# Nanobody replacements against the chloroplast ATP synthase epsilon chain

Target, the chloroplastic ATP synthase epsilon chain: MTFNLCVLTPNRIVWDSEVKEIILSTNSGQIGVLQNHAPIATALDIGILRIRLKDRWLTMALMGGFARIGNNEITILVTDAESASDINPQEAQQTLQIAEANLNKAEGKRETIEANLSLRRAKTRVEAIVETIKRIS

Starting binder, a nanobody (VHH): EVQLVESGGGVVQPGGSLRLSCAASGSILSIAIMAWYRQAPGKQRELVALIMGGEPIYSADSVKGRFTISRVNAKDTVYLQMNSLRPEDTALYYCYMIRYREGDKAEYWGQGTLVTVSS

In silico complex, binder last:
């Protein structure tokens, strides 16, 4: 059986359809969600969303936000989201290298915090690609 | 059309080394993800190592420090250097590639090359 998943950013709907299962990364760990899951509202850190359709999994990189689960529906509202299949590997690698360099050059508390955030985002995009490939069988 | 051809498999004693090669026929100007998978008898296929744009990005925990993936961009060839081989590394090793072109993604598999590690 399925439930509705909606993934939104401020400027678009990224996903809006029925799914069989999701695995959601929260600040306190991963939550697996099947149909009729008990209600939850939780903050989301930068991390991976995994979506199970019939026989396959899809992976998205989420850049932090909020999830509400209940009434056989899941709404995920994030600052940005990318499906792993839409991430250009070359660009993701270049962005990661730039983020690493910027962290090495960062001076002061504010710049270091911003550089670490950018690095976490860049790593998550690469991780989404790797997780997708790990599931190929 | 892209074809992947693996070579370099064989029989080797524990502690030995092998170098697997995967040659891609055709032009691969779009950046591809290239990888080695393996499948041991009675087990599911697993990702062994992955390289993106010349940068090794992933190695399975079971092979870290022993296996090294690398790529020669000029010839679109990927290698898997396997050192300190163990009997549990015995498997059919597959080359895998994803090619990206203007919104399209195409996946390619090689036929596999057998690696047997036994005394």
């Amino acid at each position: 059986m399925t439930f509705n998943l909606c993934v939104l950013t401020p400027n678009r709907i990224v996903w809006d359809s029925e799914v069989k299962e999701i695995i959601l990364s929260t600040n306190s760990g991963q939550i697996g969600v099947l149909q009729n899951h008990a209600p939850i509202a939780t903050a989301l850190d930068i991390g991976i969303l995994r979506i199970r359709l019939k026989d396959r999994w899809l992976t998205m990189a989420l850049m932090g936000g909020f999830a509400r689960i209940g009434n056989n529906e899941i709404t995920i509202l994030v600052t940005d989201a990318e499906s792993a299949s839409d991430i250009n590997p070359q660009e993701a690698q270049q962005t990661l290298q730039i983020a690493e360099a910027n962290l090495n050059k960062a001076e002061g508390k504010r710049e270091t915090i911003e550089a670490n955030l950018s690095l976490r985002r860049a790593k998550t995009r690469v991780e989404a690609i790797v997780e997708t490939i790990k599931r190929i069988s | 059309e892209v074809q992947l051809v693996e070579s370099g498999g064989g029989v080797v004693q524990p502690g030995g080394s092998l170098r697997l090669s995967c040659a891609a026929s055709g032009s691969i100007l779009s950046i591809a993800i290239m990888a080695w998978y393996r499948q041991a008898p009675g087990k599911q296929r697993e990702l062994v190592a992955l390289i993106m744009g010349g940068e090794p990005i992933y190695s399975a925990d079971s092979v870290k420090g022993r296996f090294t993936i690398s790529r020669v961009n000029a010839k679109d060839t990927v290698y898997l250097q396997m050192n300190s081989l163990r009997p549990e590394d015995t498997a059919l090793y597959y080359c895998y590639m994803i090619r990206y072109r203007e919104g399209d993604k195409a996946e390619y598999w090689g036929q596999g090359t057998l690696v047997t590690v036994s005394s």

The site comprised two mostly helical stretches of the target, S85 to Q97 and V126 to S137. Hydrophobic P89, V130, I133 and I136 lay among polar residues such as Q90, Q93 and K134, and the binder met them with all three CDRs and part of its framework. Numbering is sequential along each chain and follows no antibody scheme.

Every structure and binding effect described here was computed, not measured. Each mutant was made from and compared with the parent, the best design up to that point.

Mutant 1. I33->Y/Y58->D made the modelled interaction far weaker and was dropped. In the parent, binder I33 in CDR1 lay against target P89 and I133, and Y58 in CDR2 covered target V130 and K134. The mutant could not be placed reliably. Crowding by tyrosine and a charge beside V130 were both plausible causes, but the replacements were not tested separately.

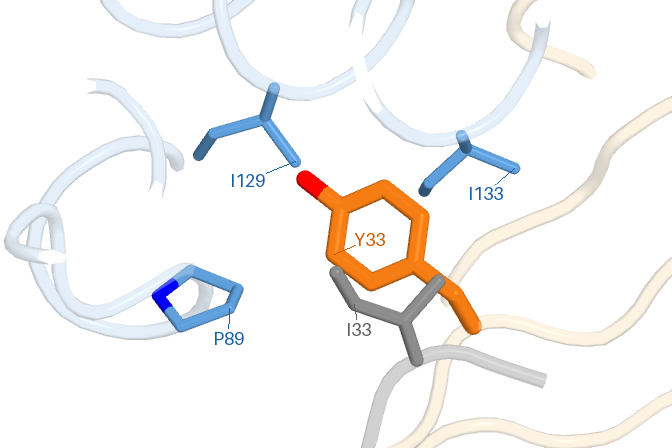
I33->Y, with the old side chain in gray, the new one in orange and target P89, I129 and I133 in blue. These views use one predicted model apiece and draw its polar contacts as dashes; the discussion ignores those that don't recur across predictions.

Mutant 2. E55->L was predicted to be tolerated, without benefit, and the parent stayed. Leucine at this CDR2 position touched target Q93, as glutamate had. Binder A32 and I57 picked up target P89 and V126 respectively, while I31 lost target Q90. The negative charge appeared dispensable.

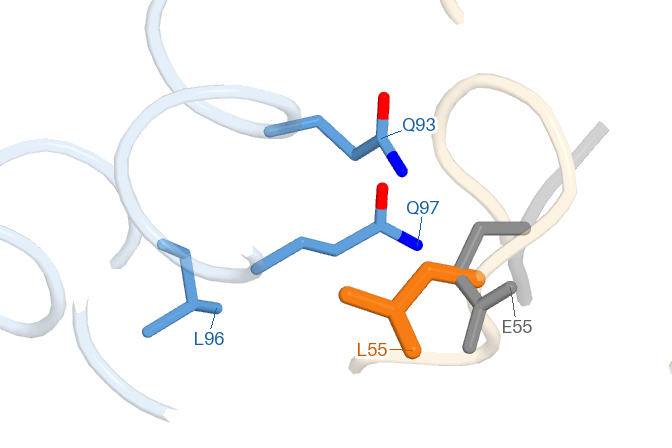
E55->L beside target Q93, L96 and Q97.

Mutant 3. With Y96->N, the design was less likely to bind, by the model, and was set aside. The CDR3 tyrosine had rested on target I136, as had framework residues Y37 and W109. No dependable structure emerged for the mutant, but a small polar amide would probably cover isoleucine less well than a ring.

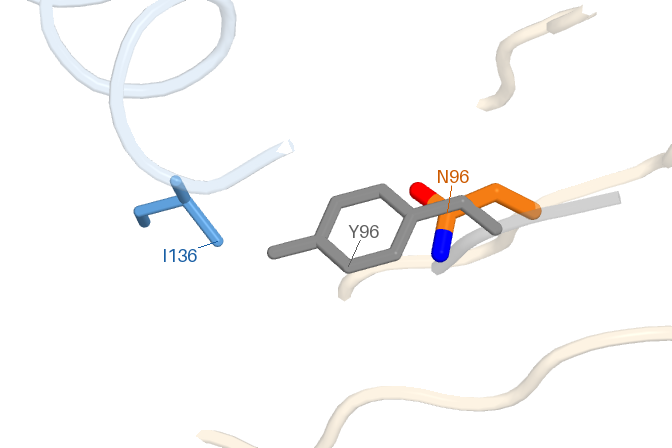
Y96->N beside target I136.

Mutant 4. The predicted effect of I31->N was neutral, and it was not kept. Asparagine preserved the contact between this CDR1 position and target Q90, although binder E55 lost target Q93. A polar partner such as Q90 apparently had no need of a hydrophobic side chain.

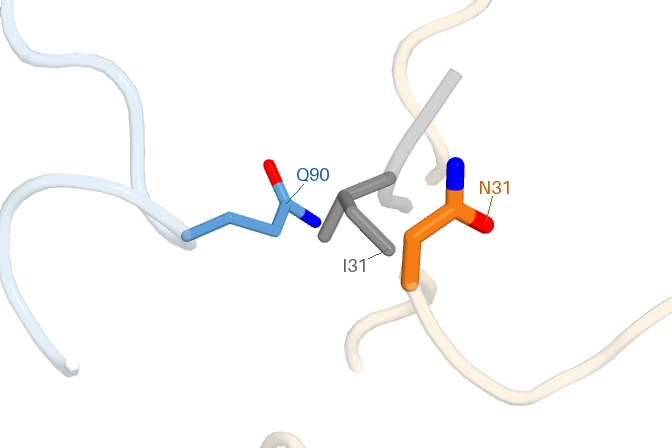
I31->N next to target Q90.

Mutant 5. I31->Q left the modelled interaction about as strong as before, so the parent remained. The longer amide also met target Q90. Together with the asparagine result, this suggested that position 31 accepted some variety in length and polarity.

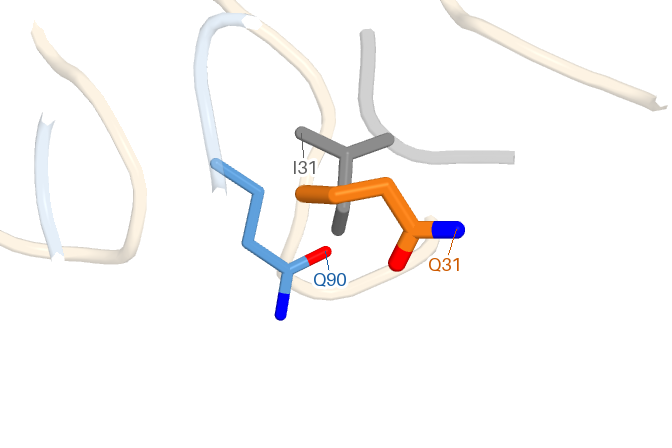
I31->Q next to target Q90.

Mutant 6. M52->D was predicted to be severely damaging and was discarded. Methionine in CDR2 had spanned target P89 and Q93, whereas the mutant had no trustworthy placement. A likely reason was that aspartate, short and costly to strip of water, made a poor partner for the nonpolar proline ring.

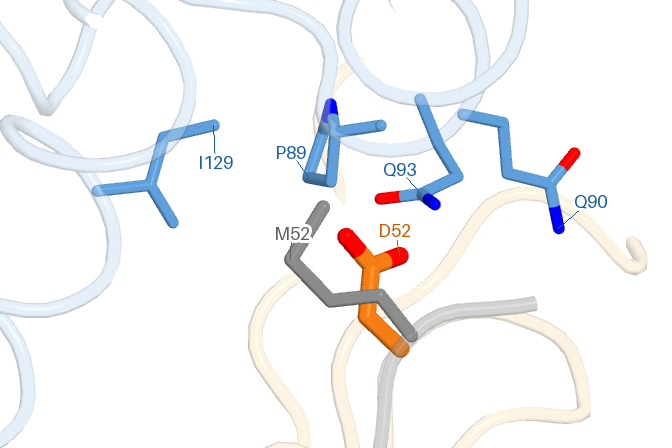
M52->D with target P89, Q90, Q93 and I129.

Mutant 7. M52->I was expected to give a much stronger binder, and this mutant became the parent. Isoleucine kept the contacts with target P89 and Q93. Around it, binder A32 reached target P89, L50 reached target V130 and E55 hydrogen bonded to target Q97, while I31 lost target Q90. The branched, less flexible side chain may have filled the same space more snugly and helped its neighbours settle.

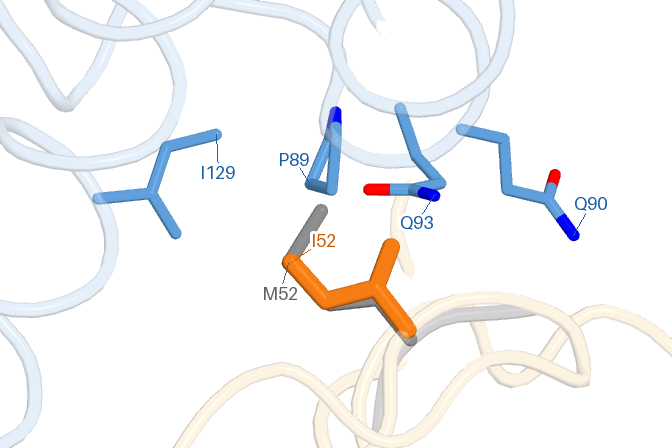
M52->I with target P89, Q90, Q93 and I129.

Mutant 8. For I57->T the predicted effect was negative, and isoleucine was retained. This CDR2 residue had leaned on target Q93, but threonine only grazed Q93, V126 and V130. Binder A32, Y37 and L47 also lost their contacts with target P89, I136 and I133 respectively. The smaller, more polar residue seemed to loosen the fit well beyond its own position.

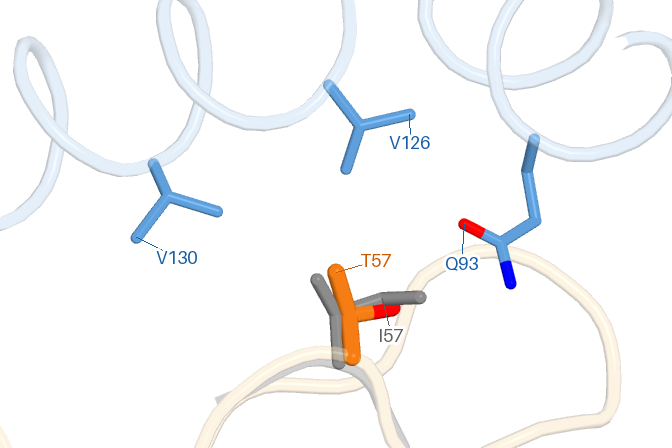
I57->T near target Q93, V126 and V130.

Mutant 9. The modelled interaction got stronger with I33->L, which joined I52 in the new parent. Leucine met the same target residues, P89 and I133, and the hydrogen bond from binder E55 to target Q97 disappeared. These contacts did not explain the gain, though leucine's different branching may have suited the space better.

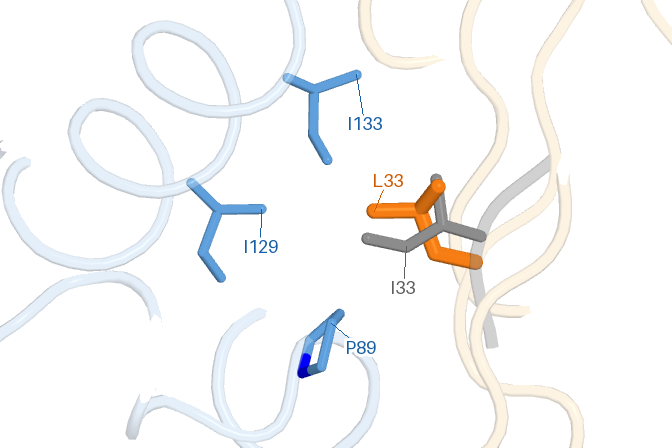
I33->L with target P89, I129 and I133.

Mutant 10. I98->L/Y100->F was predicted to be advantageous, and both CDR3 replacements were carried forward. Position 98 stayed marginal, trading a faint contact with target I133 for one with P89. Binder F100 lay along target I87, N88 and P89, as tyrosine had, and also reached D86. Losing the hydroxyl may have let the ring sit closer, but neither replacement could be credited alone.

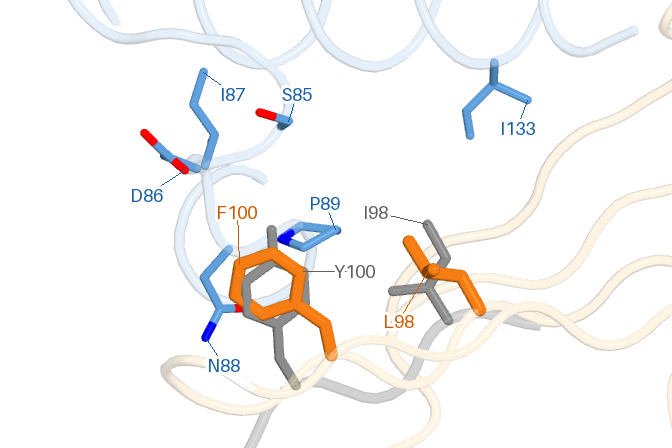
I98->L/Y100->F with target S85 through P89 and I133.

Mutant 11. Y58->F was about as likely to bind as the parent, by the model, and was not adopted. Both rings covered target V130 and K134. This implied that the hydroxyl mattered little, and that the useful part was the ring, which suits valine and the aliphatic stem of lysine.

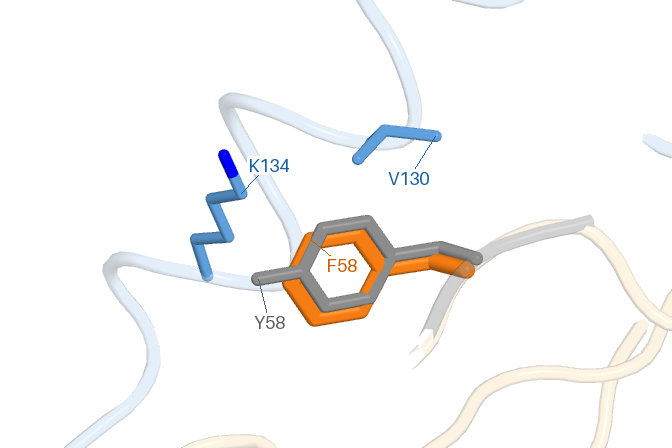
Y58->F beside target V130 and K134.

Mutant 12. S30->G made no appreciable difference to predicted binding, and the parent was kept. Neither residue at this CDR1 position held a steady contact with the target, which probably explained the indifference.

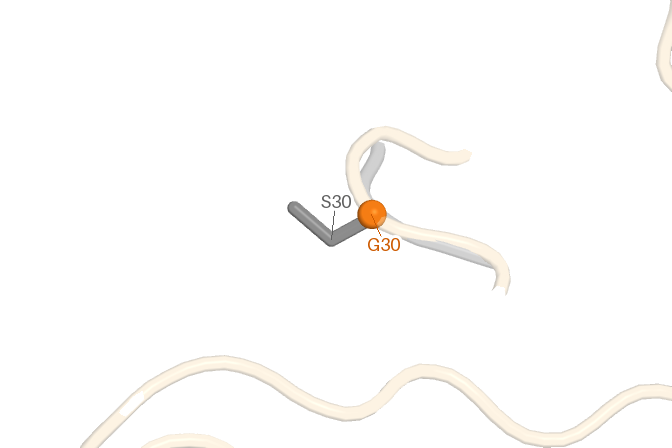
S30->G, with no target residue near enough to be drawn.

Mutant 13. G53->N had a neutral predicted effect and was not carried forward. Glycine in CDR2 had only brushed target Q90. Asparagine lay against Q90 and Q93 and hydrogen bonded to both, through the backbone in the case of Q90, while binder I57 lost target Q93. The new bonds may merely have repaid that loss and the cost of displacing water.

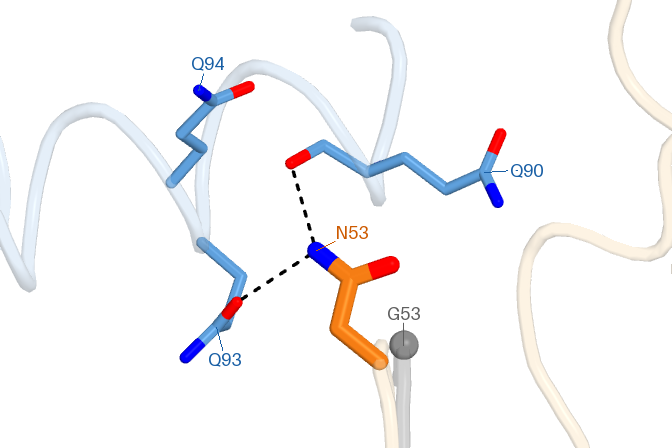
G53->N with target Q90, Q93 and Q94.

Mutant 14. E55->R was predicted to be tolerated but no better, leaving the parent in place. Glutamate had by now only slight contact with target Q93 and Q97. Arginine ran along Q93 and formed a salt bridge with target E100, and binder I57 again lost Q93. Salt bridges at the edge of an interface often yield little because water competes for them, which may have applied here.

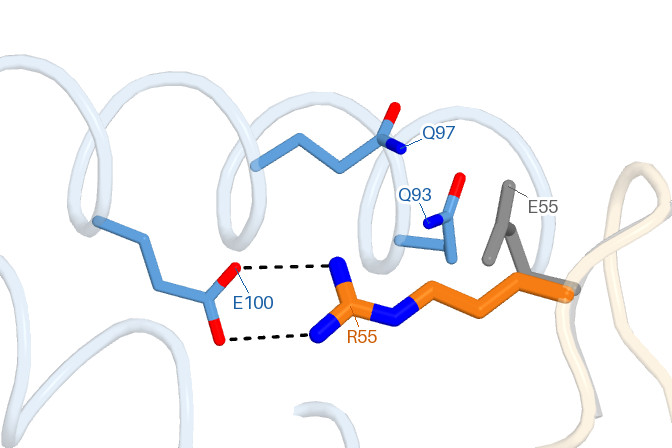
E55->R with target Q93, Q97 and E100.

Mutant 15. A32->Y/Y58->A was expected to give a weaker binder and was dropped. Binder position 32 shifted its contact from target P89 to Q90. Alanine at 58 scarcely reached target V130 and no longer met K134, and binder I57 lost target Q93. Removing the ring at 58 was a plausible cause, though the added bulk at 32 could also have contributed.

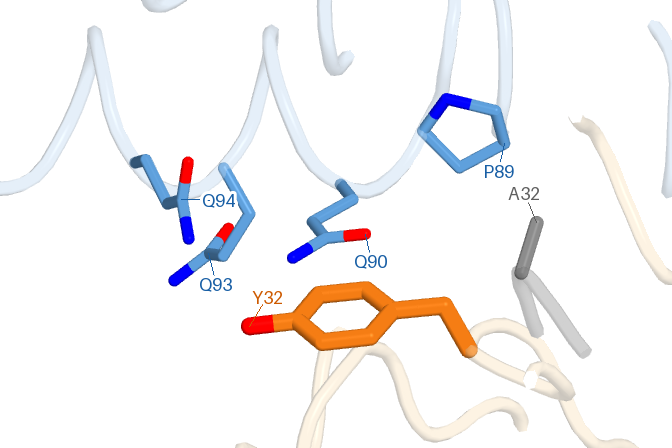
A32->Y with target P89, Q90, Q93 and Q94.

Mutant 16. After E107->D the modelled interaction was essentially unchanged, and the parent stayed. The CDR3 glutamate had just skimmed target I136, and the shorter aspartate made no lasting contact. So slight a touch had presumably been worth little.

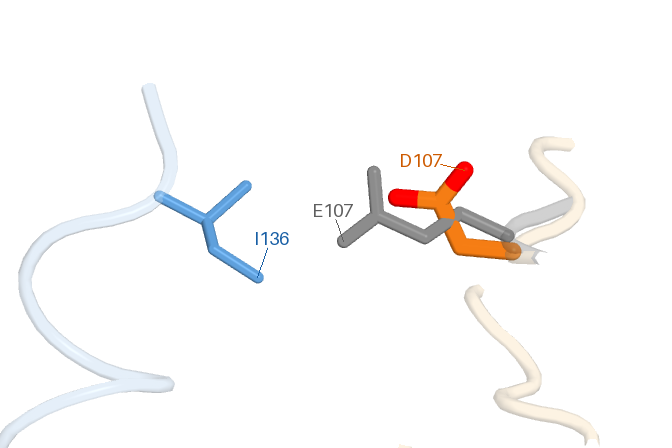
E107->D near target I136.

Mutant 17. The predicted effect of L33->F was strongly negative, so leucine was retained. Phenylalanine still touched target P89 and I133, but binder L50 came away from target V130. The ring was probably too large for the space and propped the neighbouring surfaces apart.

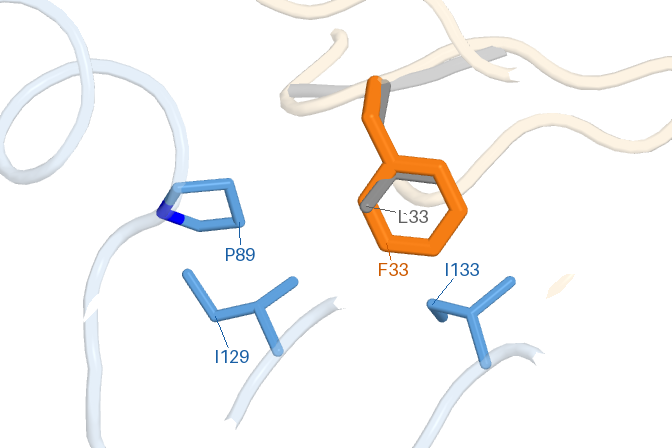
L33->F with target P89, I129 and I133.

Mutant 18. L33->F/Y96->L was far less likely to bind, by the model, and was discarded. In the parent, L33 had met target P89 and I133, and Y96 had met target I136. The mutant's placement was too uncertain to assign contacts. Since L33->F alone had brought a large predicted loss, the effect of leucine at 96 remained unknown.

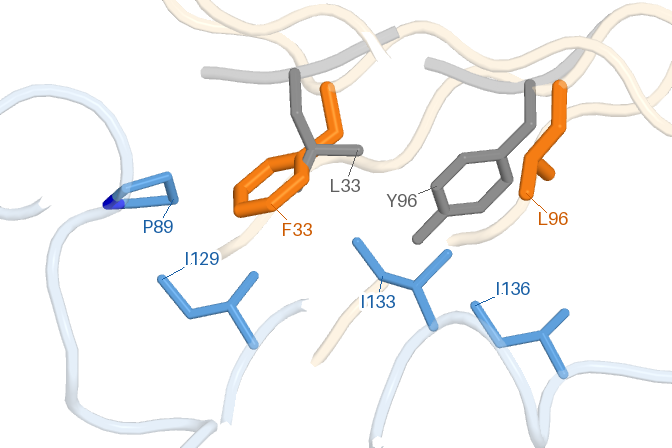
L33->F/Y96->L with target P89, I129, I133 and I136.

The best design overall was mutant 10, carrying I33->L/M52->I/I98->L/Y100->F. It was expected to be a much stronger binder than the starting nanobody, and its interface was predicted with confidence.

Final sequence: EVQLVESGGGVVQPGGSLRLSCAASGSILSIALMAWYRQAPGKQRELVALIIGGEPIYSADSVKGRFTISRVNAKDTVYLQMNSLRPEDTALYYCYMLRFREGDKAEYWGQGTLVTVSS

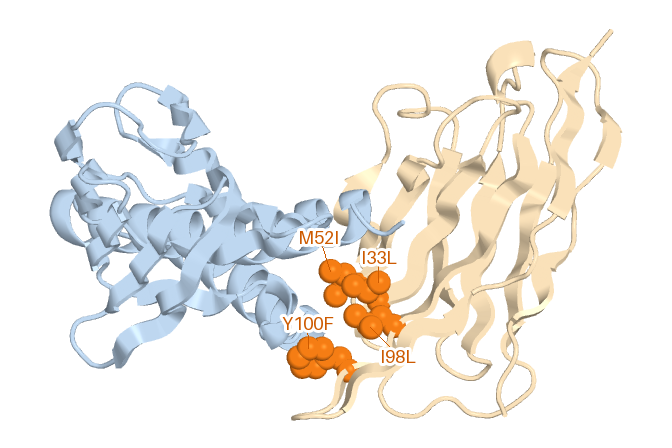
The final complex, with the target in pale blue, the binder in pale orange and the side chains that differ from the start as orange spheres.

The predictions favored medium-sized aliphatic side chains at the centre of the site: leucine at binder position 33, against target P89 and I133, and isoleucine at 52, against target P89 and Q93. Isoleucine was also preferred to threonine at 57. Around these, the best design used aromatic rings, with F100 along target D86 to P89, Y96 on target I136, and Y58, where phenylalanine served equally, over target V130 and K134. Binder framework residues Y37, L47 and W109 also met the target's C-terminal stretch but were never varied.

The predictions argued against an aromatic ring at binder position 33, aspartate at 52 and asparagine at 96. Removing the ring at 58 looked risky too, though it was only tried alongside other replacements. Positions 30, 31, 53, 55 and 107 tolerated what was tried, and added hydrogen bonds at 53 or a salt bridge at 55 brought no predicted gain. What the model favored at this site was modest reshaping of side chains that were already hydrophobic.